# Shaping a minibinder for an ACT domain protein

The target is an ACT domain-containing protein from a Saprospiraceae bacterium, and the sequence used may be just one domain of it.

Target sequence: MDKKIRLHQLNFPIGITQLPLTEPIPHWVFDSPFFQLVRTPDECSVVCAMEYFPDKLIVEPRWKGFYVEGPLDFSLTGILHQITSPLAKAAIPIFAISTFLTDYVLVREMDWGRAIEALGQAGMEVLD

The starting binder, 64 residues long: MRSYSFDRIEEYERRFPGGKTLTLDLYYDKDGRVVAITVLGKNLSDYSDELYELVNALFDRFFN

Predicted starting complex, target first:
């Protein structure tokens, strides 16, 4: 079975930044329709929709994302690799987020056109 | 490529008063601590105060 990998664009730009370990996660994160938070002994970081970052916090670069049409079974192997390999060959930096149901991949907004082209040459379409 | 390393992902379902159930993905390290949380959903801002309290409590629950 050669089911084509279907990718869906996130309809909002993403910001990524680090937050102080000494403070609670700030309220503005929770207004976002999507977020990932990491909090370890060594760092606290946030990924969320750019529009919810406080106006005075300058966050660069802006990121755009897509996710794999799912849900994905954990027994499936190589799907993330199939997506990230052509991007790596094109020297496009990525940020990957695996969730219970699927994988999200973020690229810098400036790289979006090149990313779409590289994925398309590898047989993958990014749908609206 | 950047990503975070973790031992396992678990869906955590929370029911809120007045309606909806939200699902959070909790990421655990090998010691059983929650080290990351991902949430996607419609109208998350309707529950931002509740999410603030829940998420901060989840990160703090297993410090020791």

The site centers on the target strand from Phe34 to Thr40, which pairs with the binder's third strand. On one side, the binder's helix lies against the target's Ile25, His27, Phe30 and Asp31. On the other, its first two strands reach the target's Ser98, Thr99 and Phe100.

Every structure and binding outcome here is computed, and none is measured. Each design is built on the best one so far, called the parent, and compared with it.

Design 1. Phe59Lys replaces a helix residue that rests on the target's Ile25, Leu37 and Arg39. The predicted affinity trails the parent's by a wide margin. Lysine only grazes the target's Glu23 and Pro24. The likely cost is leaving a largely hydrophobic patch uncovered, and a positive charge is a poor partner for Arg39.

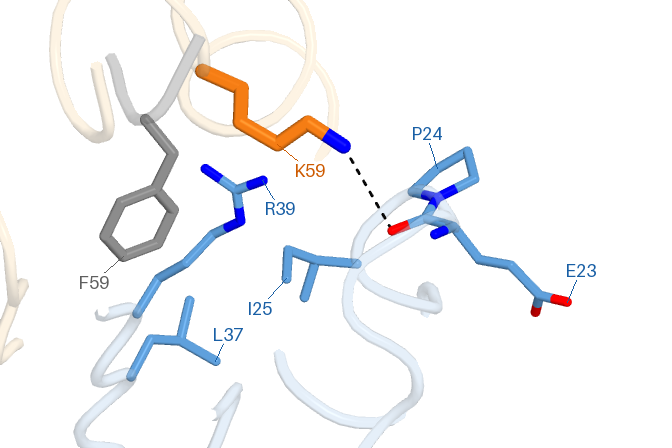
Phe59Lys near the target's Ile25, Leu37 and Arg39, with the old side chain gray, the new one orange and target residues blue. Only one of the repeated predictions is pictured each time, with dashes for its possible hydrogen bonds; the discussion ignores those that don't recur across predictions.

Design 2. Ser48Lys changes a helix residue that touches the target's Phe30 and hydrogen-bonds to Asp31. The replacement is predicted to benefit binding. Lysine lies along the target's His27 and Phe30 and forms a salt bridge with Asp31. A long chain ending in a positive charge plausibly suits this mix of rings and acid. This design becomes the parent.

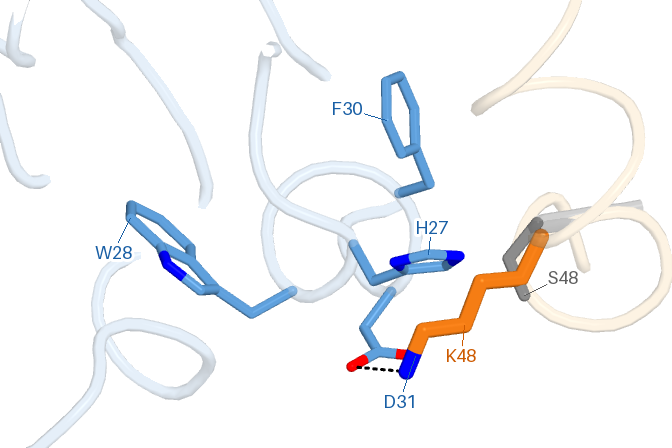
Ser48Lys with the target's His27, Phe30 and Asp31.

Design 3. Met1Tyr, Tyr4His, Tyr27Ser and Lys48Met come together. In the parent, Met1 touches the target's Thr84 and Ile94, Tyr4 touches Val38, Tyr27 bonds to the Ser98 backbone, and Lys48 pairs with Asp31. The computed result is a loss relative to the parent. The binder's Tyr1 and His4 still reach the target, but Ser27 has no steady contact and Met48 cannot form the salt bridge. Either loss could contribute.

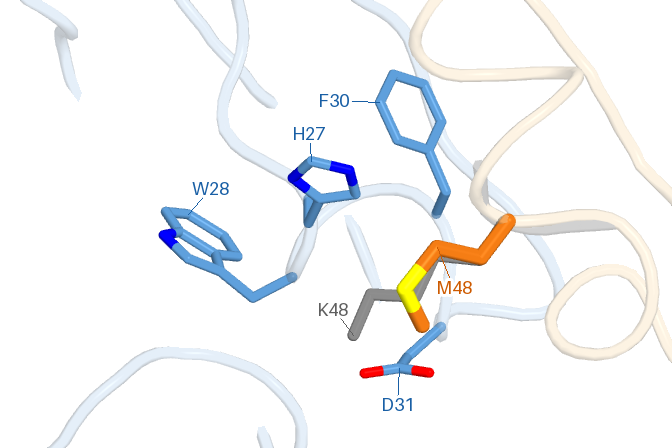
Lys48Met with the target's His27, Phe30 and Asp31.

Design 4. The replacements are Tyr27Glu, Ile37His, Gly41Ser and Phe59Tyr. The old residues meet, respectively, the target's Ser98, the Leu37 backbone, the Pro33 backbone and the patch around Ile25. This variant is expected to bind worse. The binder's Glu27 loses Ser98, Tyr59 loses Leu37, and the strand pairing slips by one residue, so that Thr38 now bonds to the target's Leu37. The slip may be the problem, though no single replacement can be blamed.

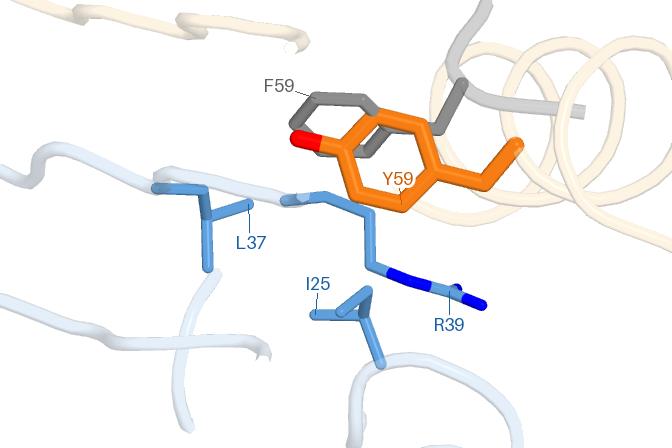
Phe59Tyr with the target's Ile25, Leu37 and Arg39.

Design 5. Met1Gly removes the side chain that touches the target's Thr84 and Ile94. This leaves the modelled hold on the target tighter. Glycine makes no steady contact, and the binder's Arg2 lets go of the target's Ile94, Phe95 and Ala96. The strand pairing slides by two residues, bringing the binder's Ile37 opposite Arg39 and Val39 opposite Leu37. Freeing the terminus may permit this arrangement, but the contacts do not clearly explain the gain. This is the new parent.

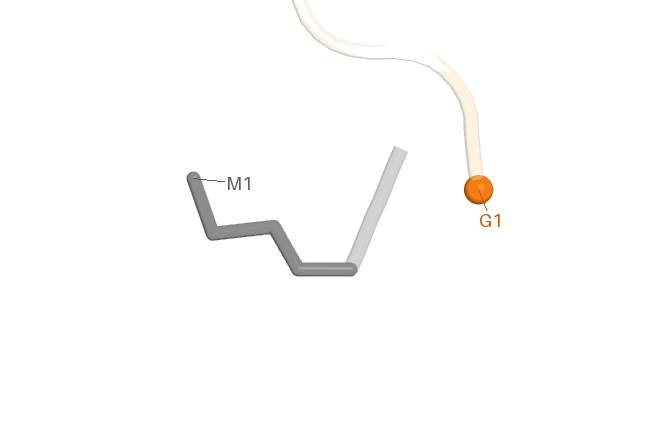
Met1Gly, with the old binder laid onto the new pose and no target residue close enough to draw.

Design 6. Leu40His alters a third-strand residue that now nestles among the target's Phe34, Gln36, Ile97 and Thr99. With this replacement, predicted engagement is severely impaired. Histidine keeps only Phe34, and the binder moves, losing the parent's backbone bonds to the target's Arg39 and Leu37. In this particular pose, a polar ring seems a poor substitute for leucine.

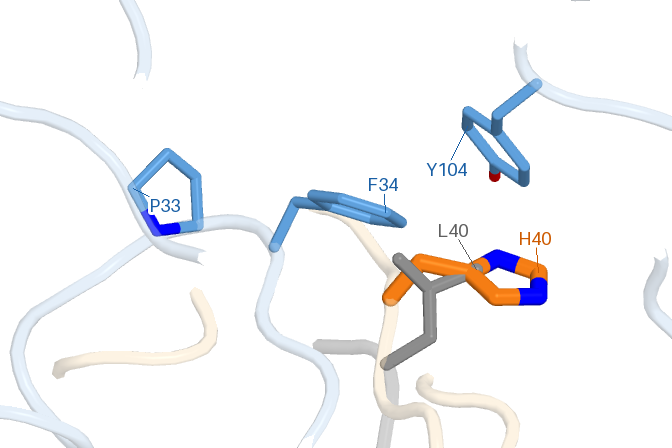
Leu40His near the target's Pro33, Phe34 and Tyr104, with the old binder laid onto the new pose.

Design 7. Lys48Leu replaces the residue that touches the target's Phe30 and pairs with Asp31. The computed affinity falls far below the parent's. Leucine retains only Phe30, and the parent's strand pairing is again lost as the binder shifts. A branched hydrocarbon offers Asp31 nothing, and this pose may depend on that polar anchor.

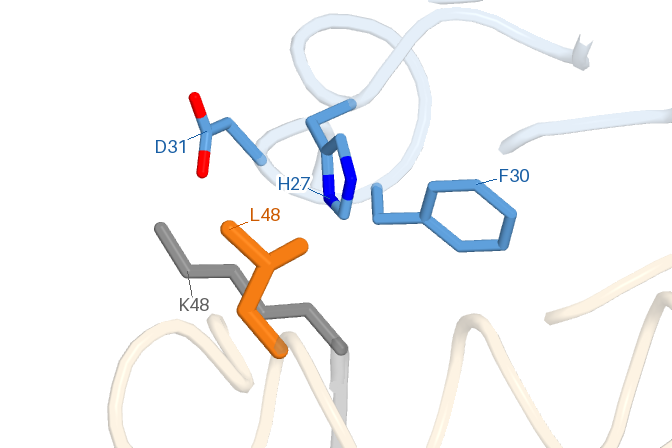
Lys48Leu with the target's His27, Phe30 and Asp31.

Design 8. Tyr4Phe, Val39Ala, Leu40His and Gly41Asp are combined. In the parent, Tyr4 hydrogen-bonds to the target's Thr40, Val39 and Gly41 pair with the backbones of Leu37 and Phe35, and Leu40 sits between Phe34 and Thr99. The set is predicted to be beneficial. The original strand pairing returns, with the binder's Ala39 bonded to Phe35 and Asp41 to Pro33. Its Phe4 lies on the target's Gln36 and Val38, and Ile9 and Glu11 regain Phe100. The binder's His40 now touches Phe34 and Tyr67 and hydrogen-bonds to Tyr104. Histidine alone fared badly in design 6, so its value appears to depend on the accompanying replacements. All four carry forward in the new parent.

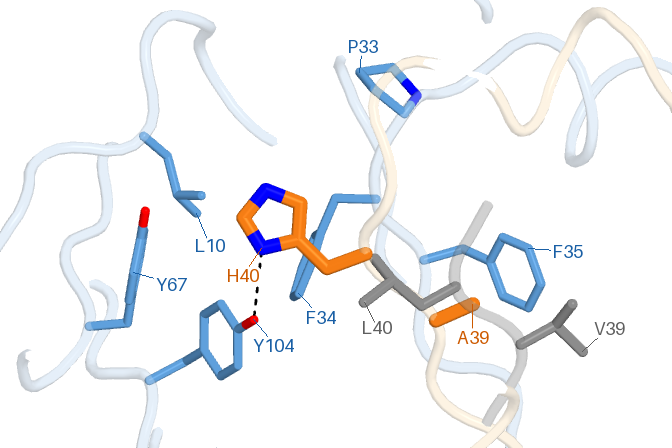
Leu40His and Val39Ala near the target's Phe34, Phe35, Tyr67 and Tyr104, with the old binder laid onto the new pose.

Design 9. Arg2Lys changes a residue that hydrogen-bonds to the target's Ser45 and touches Phe95. The prediction is parity with the parent, which stays in place. Lysine makes no steady contact, suggesting that the arginine's interactions add little.

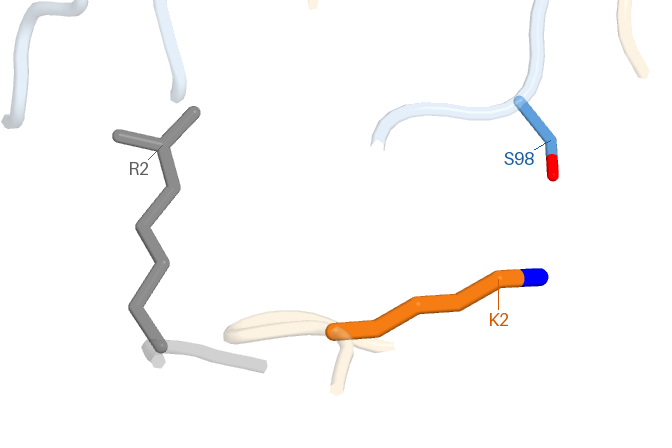
Arg2Lys near the target's Ser98, with the old binder laid onto the new pose.

Design 10. Arg2Ser, Val35His, Ile37Trp and Leu44Thr are applied. Arg2 meets the target's Ser45 and Phe95, Val35 and Ile37 pair with Arg39 and Leu37, and Leu44 covers Pro33 and Phe35. The variant is expected to bind much worse. The binder's Ser2 and Thr44 make no steady contact, while His35 and Trp37 touch the target without the old backbone bonds. The pose shifts, and the binder's Ile9 leaves Thr99 and Phe100. Bulky rings may not fit along the paired strand, although they are not tested alone.

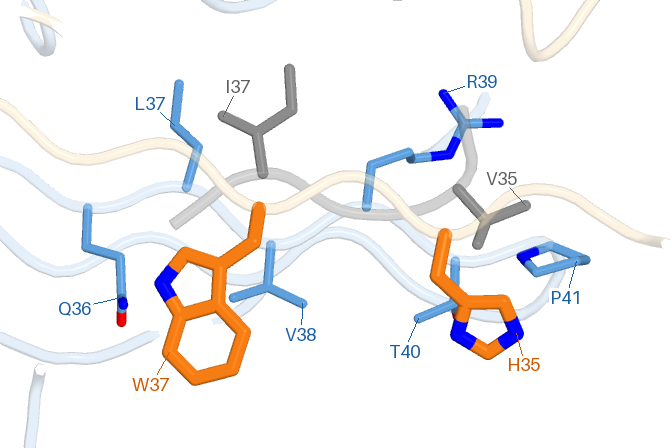
Ile37Trp and Val35His along the target's Gln36 to Pro41, with the old binder laid onto the new pose.

Design 11. Asp25Asn neutralizes a second-strand residue that hydrogen-bonds to the backbone of the target's Phe100. The modelled hold is essentially as it was, and the parent is kept. Asparagine makes the same bond and also touches the target's Thr99, so the negative charge appears unnecessary.

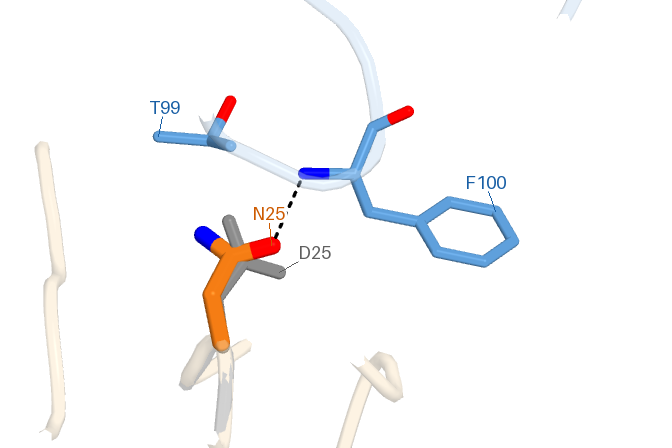
Asp25Asn with the target's Thr99 and Phe100.

Design 12. Val55Trp enlarges a helix residue that touches the target's Phe30. Engagement is predicted to be impaired. Tryptophan reaches the target's Ile25, Leu37 and Arg39 as well, but the binder's Tyr52 loses Pro26, and Asn56 loses Pro24 and its bond to Ile25. The large ring probably gains its contacts by crowding the rest of the helix away.

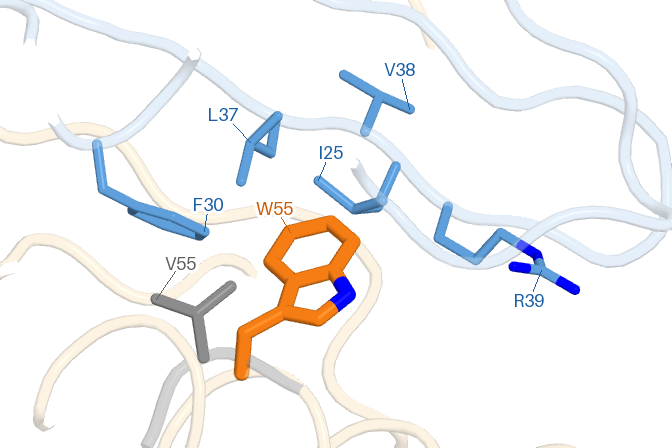
Val55Trp among the target's Ile25, Phe30, Leu37 and Arg39.

Design 13. Arg2Ser joins three helix replacements, Ser45Ala, Lys48Ser and Tyr52Phe. In the parent, Arg2 meets the target's Ser45 and Phe95, the binder's own Ser45 touches Asp31, Lys48 pairs with Asp31, and Tyr52 covers Pro26, His27 and Phe30. The computed affinity roughly equals the parent's, and nothing is carried forward. The binder's Ala45 and Phe52 keep the old contacts, while Ser2 barely reaches the target. The salt bridge disappears, and the binder's Asp49 gains a hydrogen bond to His27. That bond may compensate, or this parent may rely less on Lys48 than earlier ones did.

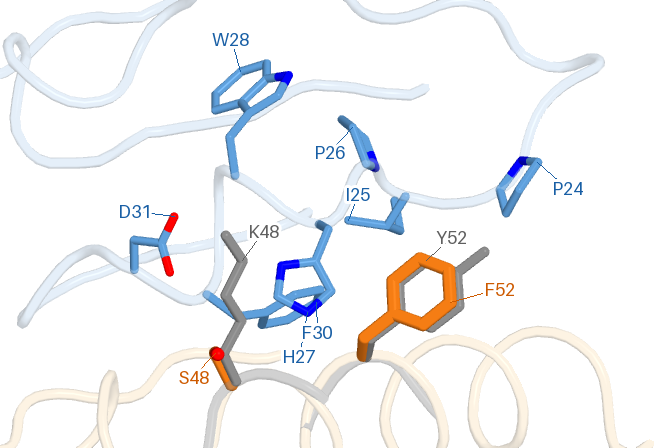
Tyr52Phe and Lys48Ser with the target's Pro26, His27, Phe30 and Asp31.

Design 14. Lys42Glu reverses the charge of a loop residue that only brushes the target's Pro33. It is predicted to be neutral for binding and is not adopted. Glutamate is just as marginal, presumably because neither charge finds a partner on the target.

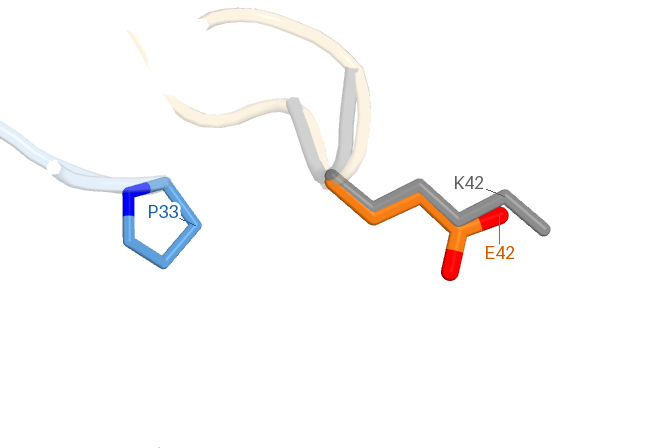
Lys42Glu near the target's Pro33.

Design 15. Asn56Asp alters a helix residue that touches the target's Pro24 and Ile25 and hydrogen-bonds to the Ile25 backbone. The computed result is about level with the parent, which remains. Aspartate loses that bond and only grazes Ile25. The binder's Tyr52 trades Pro26 for Ile25 and its Asp49 bonds to His27, adjustments that may offset the loss.

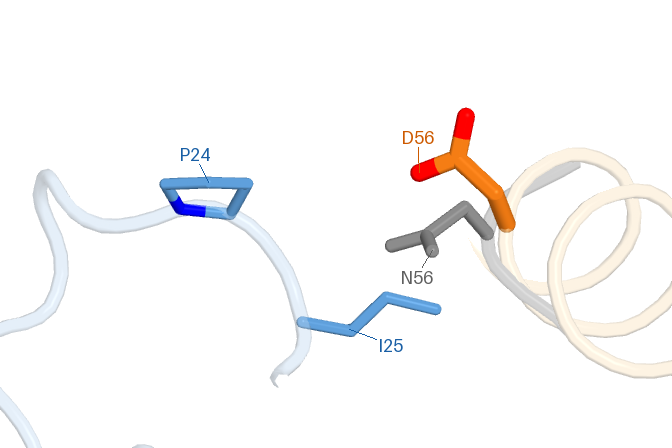
Asn56Asp with the target's Pro24 and Ile25.

Design 16. Val35Trp, Ile37Lys, Ala39Met and Lys48Tyr come as a set. The first three old residues pair with the backbones of the target's Arg39, Leu37 and Phe35, and Lys48 bridges to Asp31. The variant is expected to bind far worse. The pairing slips by one residue, with the binder's Lys37 reaching Gln36 and Ser98, and Met39 reaching Phe34 and Tyr104. Its Tyr48 loses Asp31, and Ile9 leaves Thr99 and Phe100. As in design 10, larger side chains on the strand may force the move, though the replacements cannot be separated.

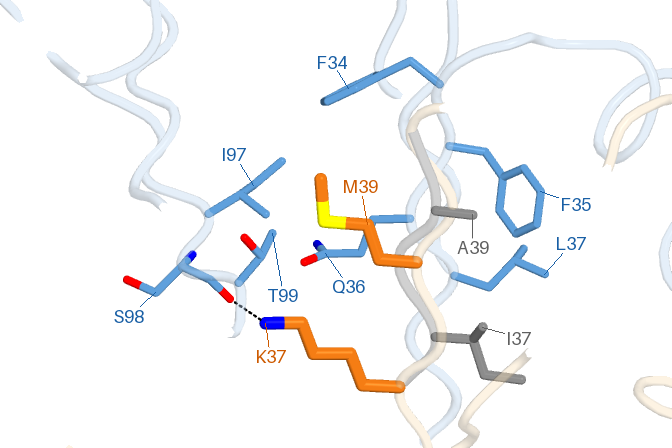
Ala39Met and Ile37Lys near the target's Phe34, Gln36 and Ser98, among others.

Design 17. Ser3Ala changes a residue with no steady target contact in the parent. The modelled hold stays about the same, and so the parent stands. Alanine makes no steady contact either, which suggests that this position is peripheral.

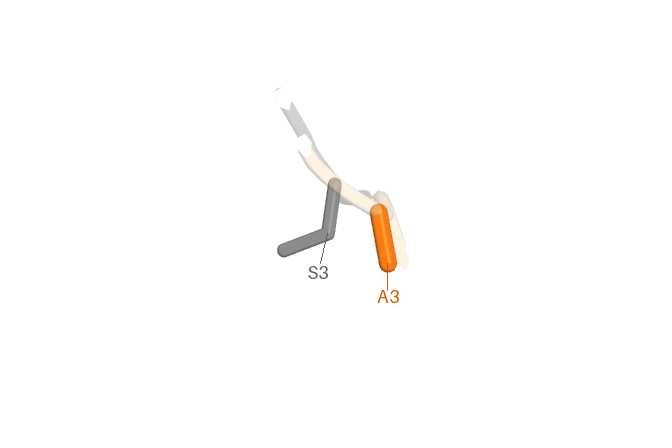
Ser3Ala, with no target residue close enough to draw.

Design 18. Asp25Ala removes the group that bonds to the backbone of the target's Phe100. Predicted engagement is preserved, and the parent is retained. Alanine simply touches the target's Thr99. Taken with design 11, this suggests that neither the charge nor the hydrogen bond is essential.

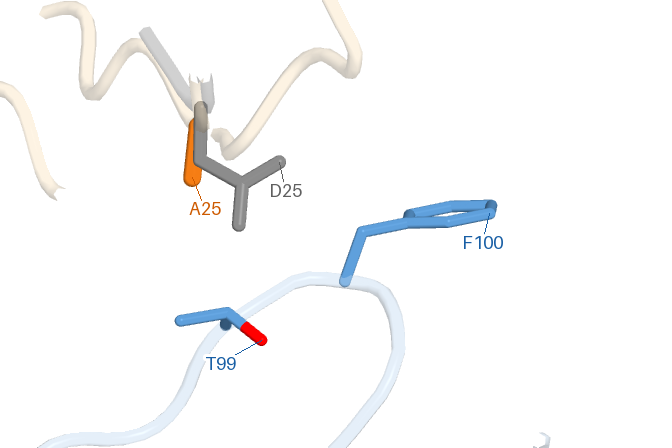
Asp25Ala with the target's Thr99 and Phe100.

Design 19. Arg2Ser, on its own, shortens the residue that meets the target's Ser45 and Phe95. The predicted affinity about matches the parent's, so the replacement is not kept. Serine touches Phe95 but loses the hydrogen bond, which again seems dispensable.

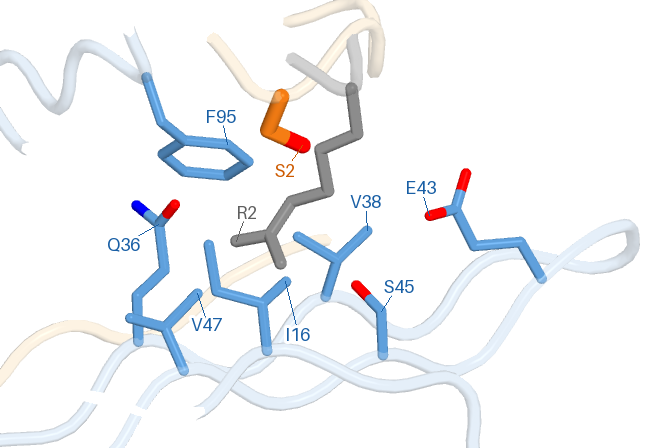
Arg2Ser near the target's Glu43, Ser45 and Phe95.

The best overall is design 8, which carries Met1Gly, Tyr4Phe, Val39Ala, Leu40His, Gly41Asp and Ser48Lys. It is predicted to bind far better than the starting binder, and its interface is modelled with confidence.

Final sequence: GRSFSFDRIEEYERRFPGGKTLTLDLYYDKDGRVVAITAHDKNLSDYKDELYELVNALFDRFFN

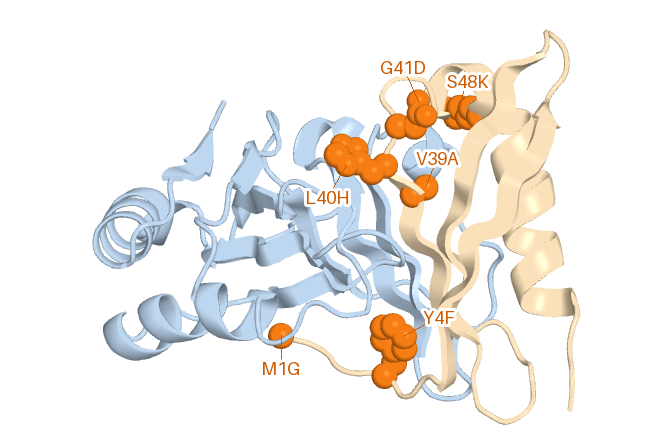
The final complex, with the target pale blue, the binder pale orange and side chains that differ from the start as orange spheres.

For this target, the predictions favor a binder strand whose positions 35, 37, 39 and 41 pair with the backbones of the target's Arg39, Leu37, Phe35 and Pro33. Valine, isoleucine and alanine suit the first three, and combinations that put larger residues there shift the pose and fare badly. Histidine at binder position 40 can reach the target's Tyr104, but is favored only alongside Phe4, Ala39 and Asp41. Next to the strand, the best design keeps its Ile9 and Glu11 against the target's Phe100 and its Tyr27 bonded to Ser98.

On the binder's helix, the predictions favor phenylalanine at 59 over the target's Ile25 and Leu37, and a compact valine at 55 against Phe30. An aromatic ring at 52 covers the target's Pro26 and His27. Lysine at 48 complements the target's Asp31, although serine is tolerated in one combination. Lysine at 59, tryptophan at 55 and leucine at 48 are best avoided. Glycine is favored over methionine at binder position 1, while positions 2, 3, 25, 42 and 56 accept the single replacements tried with little change in predicted binding.